The target is a DUF4189 domain-containing protein from Comamonas.

Target sequence: MHLRKLSVPLQTWLLLGCFAISCDAQESAAWDRQATGRTSISGLGTIDYEVGYSSAGFDHFSSEIVARWNDGGLREQTLYEGIYDRPPARVWGSGPHLCVAMQVCARYSDRCNRYVIAHRYDDQAKAFVALTSEKTARRICAVAR

Starting minibinder sequence: MYFLENGFIFPSRIRIYENGELYQQFIVYYIEGDTIIPYMTPIRRDEDELERDLRRLFREELGFDDDEFEDFYRRFLGR

This is the structural model for those sequences.
Amino acid sequence: MHLRKLSVPLQTWLLLGCFAISCDAQESAAWDRQATGRTSISGLGTIDYEVGYSSAGFDHFSSEIVARWNDGGLREQTLYEGIYDRPPARVWGSGPHLCVAMQVCARYSDRCNRYVIAHRYDDQAKAFVALTSEKTARRICAVAR
Amino acid sequence: MYFLENGFIFPSRIRIYENGELYQQFIVYYIEGDTIIPYMTPIRRDEDELERDLRRLFREELGFDDDEFEDFYRRFLGR
Repeated sequence: MHLRKLSVPLQTWLLLGCFAISCDAQESAAWDRQATGRTSISGLGTIDYEVGYSSAGFDHFSSEIVARWNDGGLREQTLYEGIYDRPPARVWGSGPHLCVAMQVCARYSDRCNRYVIAHRYDDQAKAFVALTSEKTARRICAVAR
Repeated sequence: MYFLENGFIFPSRIRIYENGELYQQFIVYYIEGDTIIPYMTPIRRDEDELERDLRRLFREELGFDDDEFEDFYRRFLGR
């Protein structure tokens, strides 16, 4: 057993960190809540994704959804950035499409609506581009969940 | 999302890593009813050029004045 770990409690290190540096700067750079996952789409393969949230007061969050994949090198795209979101967002593959669903709330309100966006992959741009019809996106991204 | 009178906006940032260099582009989506309209900037290496392109896009396509753009930029992109 490591006596060394027992001699310096983890809580003590956290307190020293706060005293030595402004906690506001470090806390503002970190996500309060995050989730990672992996999905795939036909014709491209594996997509790694990350959903991050930072508290914005009340039960609302700033949010970011990032996708990473390989197509002739590493590719990275922030698919969505939001404010006044309520977790959780969902990311999944549906055939050749990458689907994203998020809950977006009105400012200073409990009223939230679910939005669904389907992305096609543009081979020339090496990027995901949302389909132009939300109704079509909901049909493509209809998930028995 | 950034709410407008008839719809809302959200950005999508593309990062391209090639030969030790980072190239960036924005897609800005405007959603109204069932329609999603994409607006794209050029691909840029220089952050200042990218921001100028984005500001021009917001002014010309979305009708933002400078104060509205700065509010959007601070809330979404200047974190």

Every structure here is a prediction, and every effect on binding comes from a computed interface score rather than a measurement.

We begin with S12F, and predicted affinity decreases sharply. In the parent, Ser12 on the binder's first strand hydrogen-bonds to the target's Gln77 and Thr78 backbone and rests against its Leu79. With phenylalanine, the binder cannot be placed reliably. This spot probably suits a small hydroxyl group and has little room for a ring.

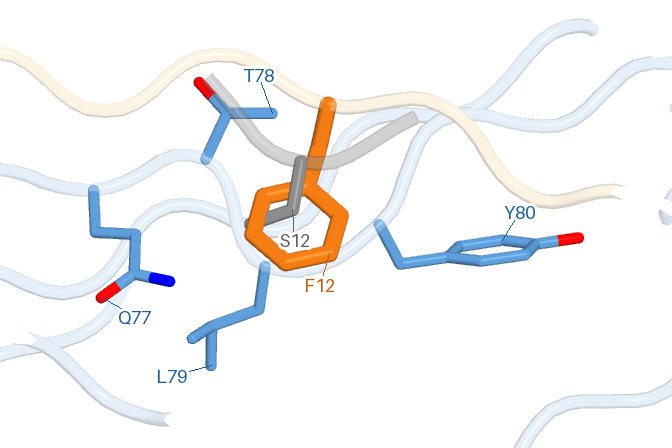
S12F, laid onto the parent's pose, with the old side chain in gray, the new one in orange and target Gln77, Thr78, Leu79 and Tyr80 in blue. In every panel, a dashed line is a polar contact in that particular model; only those that persist from model to model count as bonds in the text.

The next variant, Q25F, comes out ahead in the prediction. Gln25, on the binder's second strand, has no lasting contact with the target, whereas phenylalanine grazes target Ala125 and Ala127. Binder Met1 loses touch with target Tyr115, but a little nonpolar cover over the alanines may outweigh that. This variant becomes the parent.

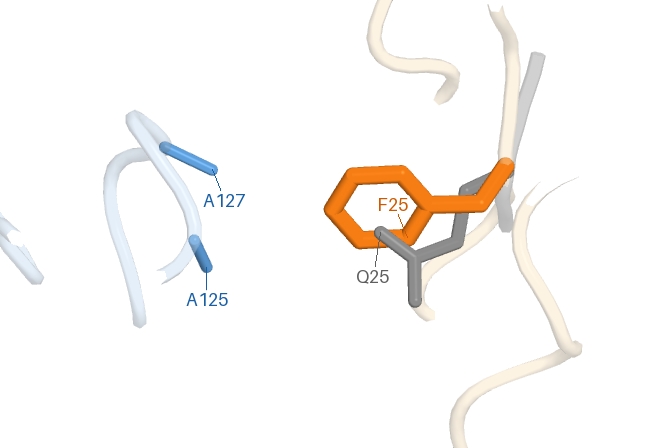
Q25F beside target Ala125 and Ala127.

Y17G+R79Y is far inferior by the score. In the parent, first-strand Tyr17 lies against target Leu74 and shares a backbone hydrogen bond with it, while the binder's terminal Arg79 just brushes target Glu64. The variant has no dependable binding mode. Glycine removes the ring and may loosen the strand, but we cannot separate the two mutations.

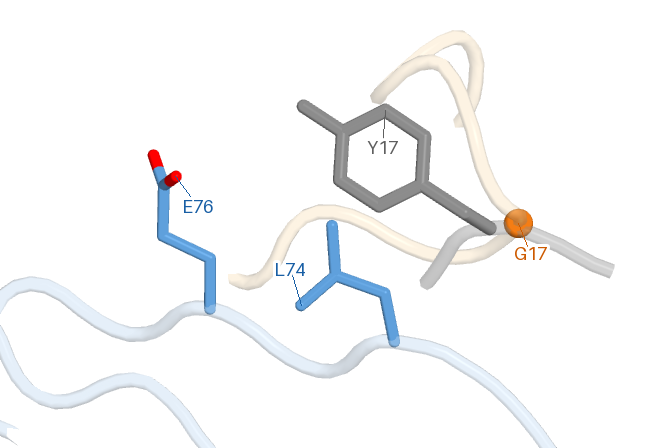
Y17G, laid onto the parent's pose, with target Leu74 and Glu76.

With Y17L, predicted affinity decreases. Leucine keeps the backbone hydrogen bond to target Leu74 but does not nestle against that residue as tyrosine does. Nearby, binder Arg15 loses its close fit against target Glu76. The ring may help seat this whole stretch of strand, and the parent keeps it.

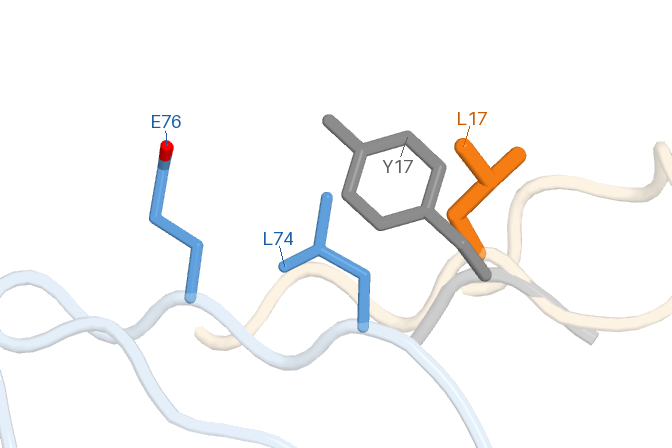
Y17L next to target Leu74 and Glu76.

I14V+D71E is superior by the score. On the binder's first strand, Val14 touches target Gln77 and Ala127 just as isoleucine does, and position 71, in its second helix, has no regular target partner before or after. The pose shifts, however: binder Ile16 reaches target Lys126, binder Tyr17 gains a backbone hydrogen bond to target Arg75, and binder Ile31 meets target Tyr115. Perhaps valine, smaller but still well suited to a strand, lets the surfaces settle together, though neither mutation is tested alone. Both join Q25F in the new parent.

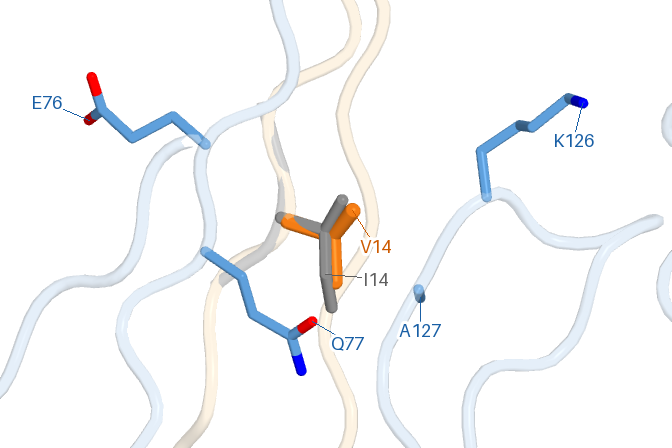
I14V, with the old binder laid onto the new pose, among target Glu76, Gln77, Lys126 and Ala127.

Against this parent, Y29H+P38S comes out far behind in the prediction. Tyr29, on the binder's second strand, leans on target Ala130 and hydrogen-bonds to its backbone. Histidine touches target Val129 and Ala130 without that bond. On the third strand, serine trades Pro38's glancing contact with target Thr132 for equally light ones with Val129 and Ala130. The binder moves, and its Ile16, Ile36 and Met40 part from target Lys126, Ile117 and Val129, respectively.

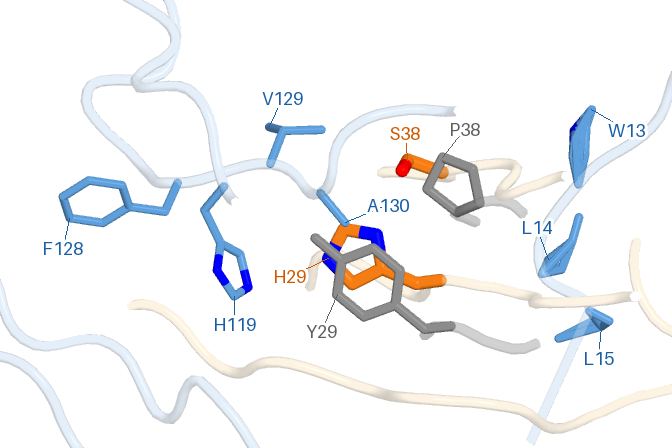
Y29H+P38S, with target residues including His119, Phe128, Val129 and Ala130.

Y29H alone is inferior by the score, though less severely. Here histidine retains the hydrogen bond to target Ala130, so losing that bond cannot be the whole explanation. The shifted pose gains some contacts, but binder Phe8 leaves target Tyr115, and the binder's Ile16 and Tyr17 lose their links to target Lys126 and Arg75. The comparison suggests that P38S adds a cost of its own in the pair.

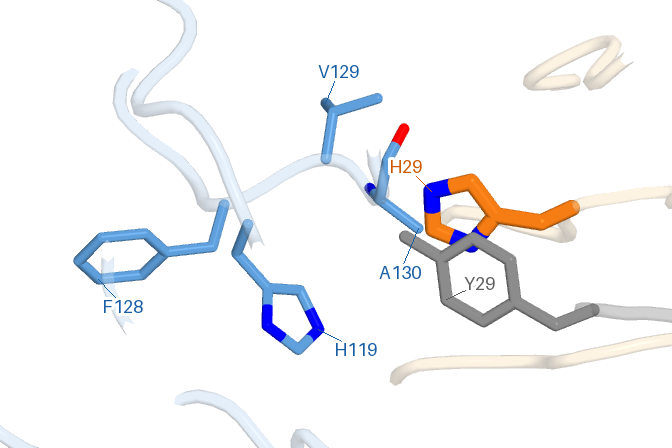
Y29H with target His119, Phe128, Val129 and Ala130.

Y23R leaves predicted affinity about the same. Neither tyrosine nor arginine at this second-strand position engages the target consistently, which may be why such a large chemical change is tolerated. The pose adjusts and binder Ile31 slips off target Tyr115 at no evident cost. The parent stays.

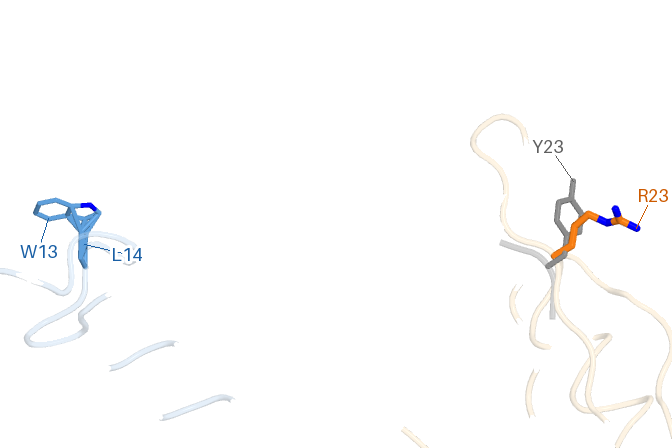
Y23R with target Trp13 and Leu14.

For F10I+I31F, predicted affinity decreases steeply. Phe10, on the binder's first strand, spans target Tyr80 and Ile117, while isoleucine reaches only Tyr80. At binder position 31, the new ring touches target Ile117 instead of Tyr115. The pose changes, costing the links from binder Ile16, Tyr17 and Phe25 to target Lys126, Arg75 and Ala127. The swap preserves the binder's composition, so the placement of hydrophobic bulk seems to matter.

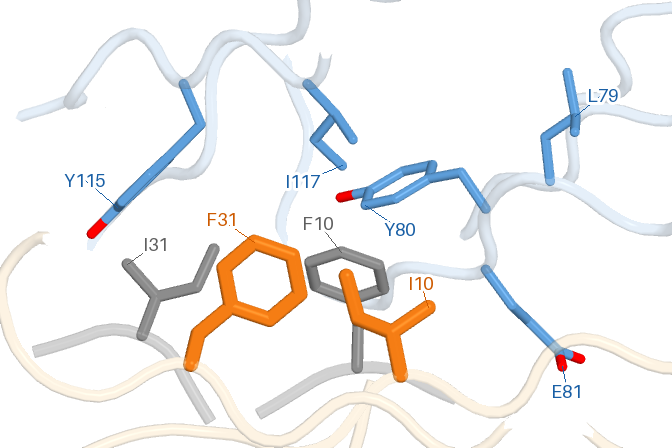
F10I+I31F, with target residues including Tyr80, Tyr115 and Ile117.

Y17L+E18K falls far behind in the prediction. Glu18, on the binder's first strand, forms a salt bridge with target Arg75, whereas lysine, positive like the arginine, finds no stable partner. Binder Leu17 stays against target Leu74 but loses the backbone hydrogen bond to Arg75, and the binder's Arg15 and Ile16 lose their packing against target Glu76 and Lys126. The charge reversal plausibly compounds the loss of the ring.

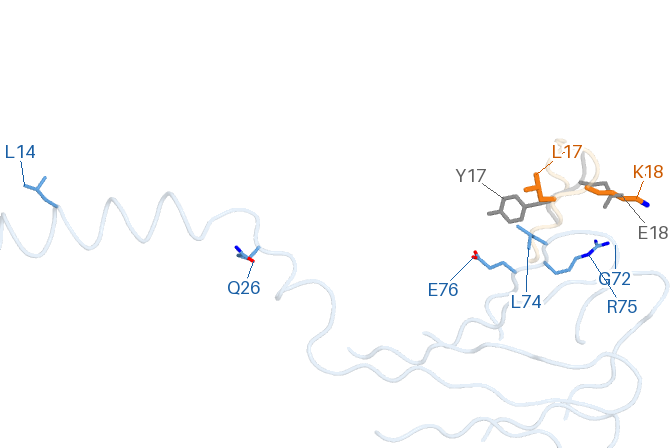
Y17L+E18K, with target residues including Leu74, Arg75 and Glu76.

P11L is much inferior by the score. Pro11, in the binder's first strand, sits against target Glu81. Leucine has the backbone NH that proline lacks, and the variant forms a backbone hydrogen bond with Glu81. Farther along, though, binder Ile16 leaves target Arg75 and Lys126, and binder Tyr17 unpairs from target Leu74. Proline may give the strand a shape that keeps its far end seated.

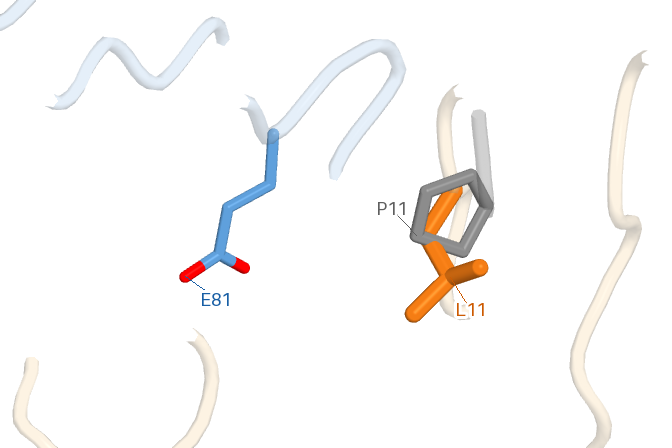
P11L beside target Glu81.

Y17L, now made alone on the current parent, comes out behind in the prediction. Backbone pairing with target Leu74 survives, but the side-chain contact goes, along with the hydrogen bond to target Arg75. Binder Arg15 and Ile16 again lose their snug fit against target Glu76 and Lys126. The drop is smaller than for Y17L+E18K, which supports a separate penalty for the lysine.

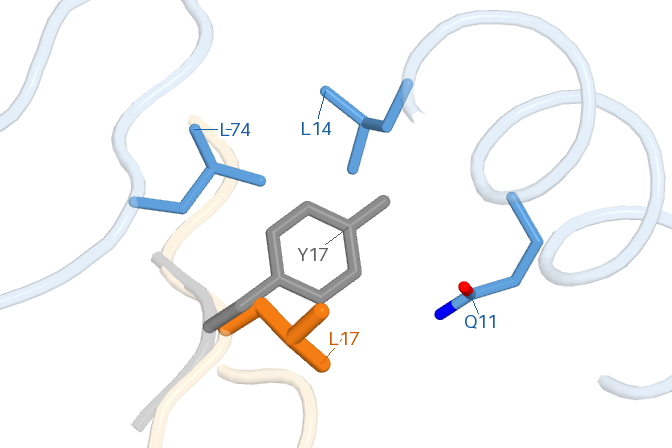
Y17L, with the old binder laid onto the new pose, near target Gln11, Leu14 and Leu74.

T35R is roughly level with the parent by the score. Threonine and arginine alike only skim target Thr132 from the binder's third strand. As the pose shifts, binder Asp34 meets target Lys135 and binder Phe76 leaves target Glu81. This side chain appears to contribute little, and the mutation is not carried forward.

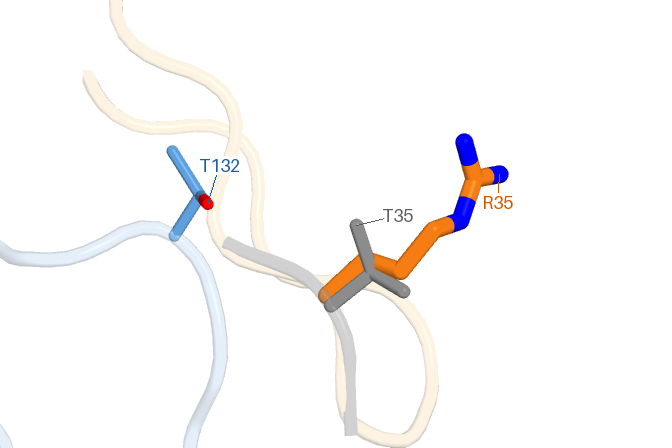
T35R beside target Thr132.

With E18K+I31F, predicted affinity decreases greatly. Binder position 18 again loses its salt bridge to target Arg75. Binder Phe31 keeps the contact with target Tyr115 and extends to Ile117 and Glu134, yet the binder's Ile16, Tyr17 and Phe25 lose the same links as in F10I+I31F. The larger ring may push the binder out of position, although the charge reversal could also account for the drop.

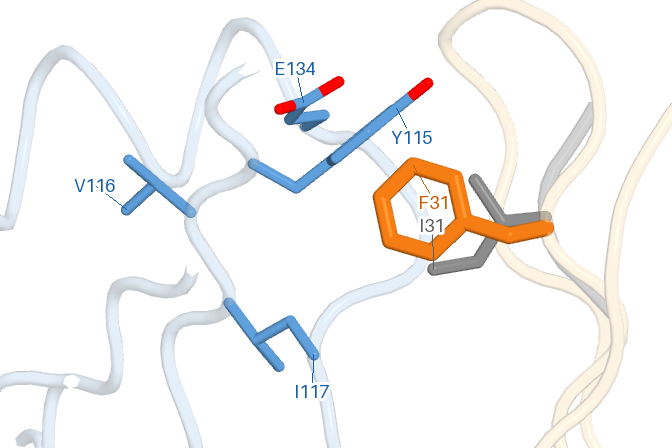
I31F among target Tyr115, Val116, Ile117 and Glu134.

F3Y comes out about even in the prediction. Phe3, in a binder loop, nestles against target Tyr84, Val104 and Ala106. Tyrosine holds none of these contacts, and binder Ile31 also leaves target Tyr115. The contacts do not explain why the score holds up. The parent retains phenylalanine.

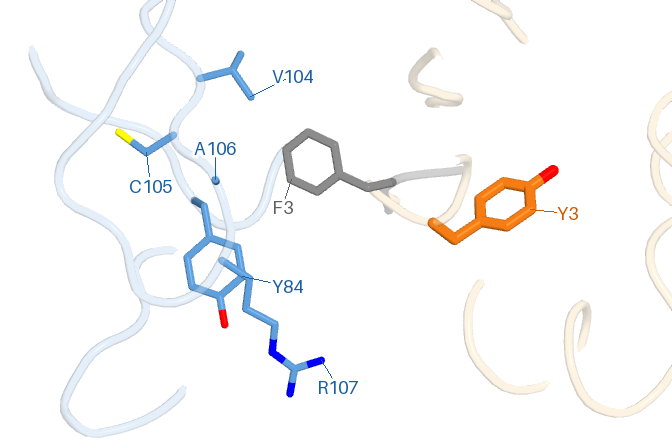
F3Y, with target residues including Tyr84, Val104 and Ala106.

P11I brings a large decrease in predicted affinity. Like leucine, isoleucine replaces proline's packing against target Glu81 with a backbone hydrogen bond. The pose moves, bringing binder Ser12 against target Leu79 but breaking the links from binder Ile16, Tyr17 and Phe25 to target Lys126, Arg75 and Ala127. Since even a strand-favoring residue fares poorly, proline's particular geometry is probably what counts.

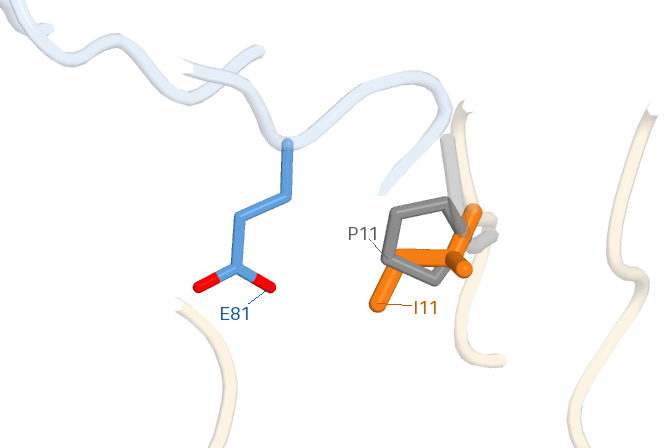
P11I beside target Glu81.

F10I+Y17L is inferior by the score. Binder Ile10 touches target Tyr80 but misses Ile117, and binder Leu17 holds on to target Leu74 but loses the hydrogen bond to Arg75. The binder's Arg15, Ile16 and Phe25 also lose packing contacts. The decline is broadly like that of Y17L alone, hinting that I31F contributes to the steeper fall of F10I+I31F.

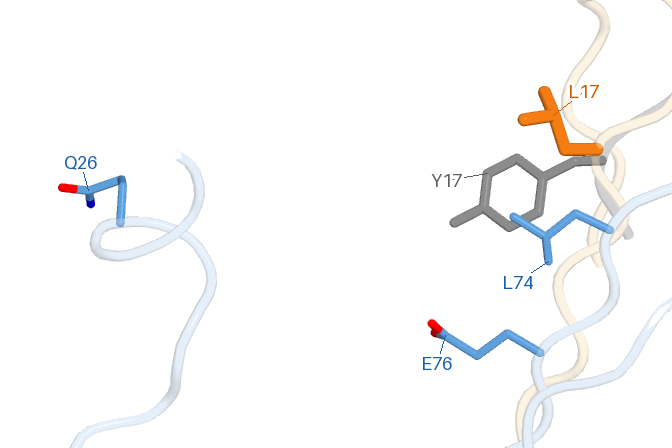
Y17L with target Gln26, Leu74 and Glu76.

N19V lands far behind in the prediction. Asn19 lies in the loop after the binder's first strand and makes no persistent target contact, yet with valine no reliable pose emerges. Direct contacts cannot explain this. Asparagine readily adopts turn conformations that valine resists, so the mutation may disturb the binder's own fold.

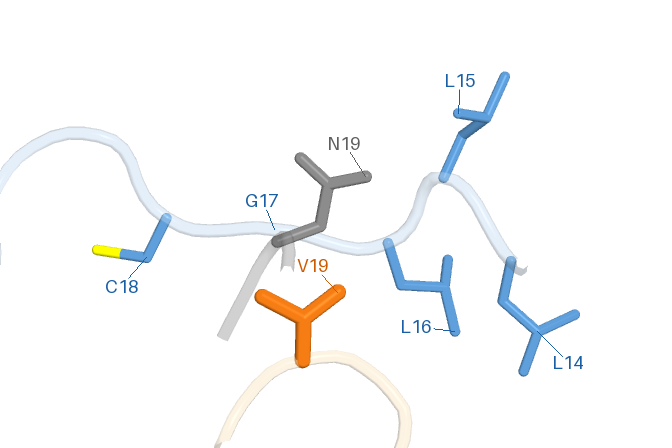
N19V, laid onto the parent's pose, with target Leu14 through Cys18.

The best design overall carries I14V+Q25F+D71E. It comes out far ahead of the starting design in the prediction, with a confidently modelled interface.

Final sequence: MYFLENGFIFPSRVRIYENGELYQFFIVYYIEGDTIIPYMTPIRRDEDELERDLRRLFREELGFDDDEFEEFYRRFLGR

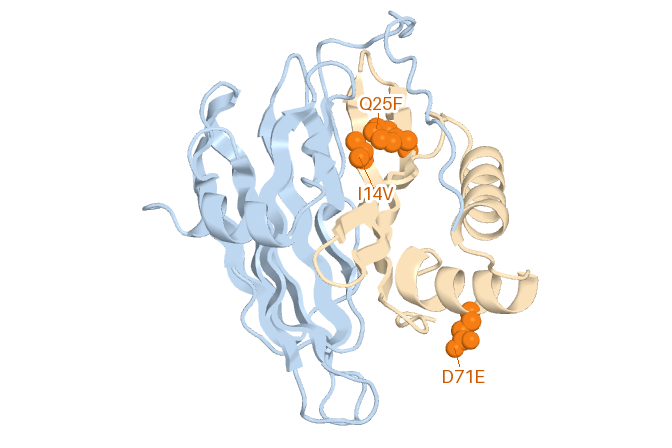
The whole final complex, with the target in pale blue, the binder in pale orange and the side chains that differ from the start as orange spheres.

So what does this target want? The predictions favor a binder strand whose Arg13, Arg15 and Tyr17 pair through their backbones with target Thr78, Glu76 and Leu74. Along that strand, they favor proline at 11, a small hydrogen-bonding residue at 12, tyrosine at 17 and an acidic residue at 18 facing target Arg75, followed by asparagine in the loop. A compact valine fits at 14, although its gain is seen only together with D71E.

Around that strand, they favor a nonpolar ring at binder position 25 over target Ala127, and tyrosine rather than histidine at 29 against target Ala130. Binder Phe8, Phe10, Ile31 and Ile36 cover the hydrophobic patch of target Tyr80, Tyr115 and Ile117. Binder Ile36 also pairs with the backbone of target Thr132, and binder Phe76 rests on target Glu81 through Ile83, though neither position is mutated here. Binder positions 3, 23 and 35 tolerate the substitutions tried.

The predictions argue against bulk at binder position 12, leucine or isoleucine at 11, leucine at 17 and valine at 19. On the less direct evidence of paired mutations, they also disfavor glycine at 17, a positive charge at 18, a larger ring at 31 and serine at 38. Above all, they favor keeping the whole first strand seated over gaining a local contact at its expense.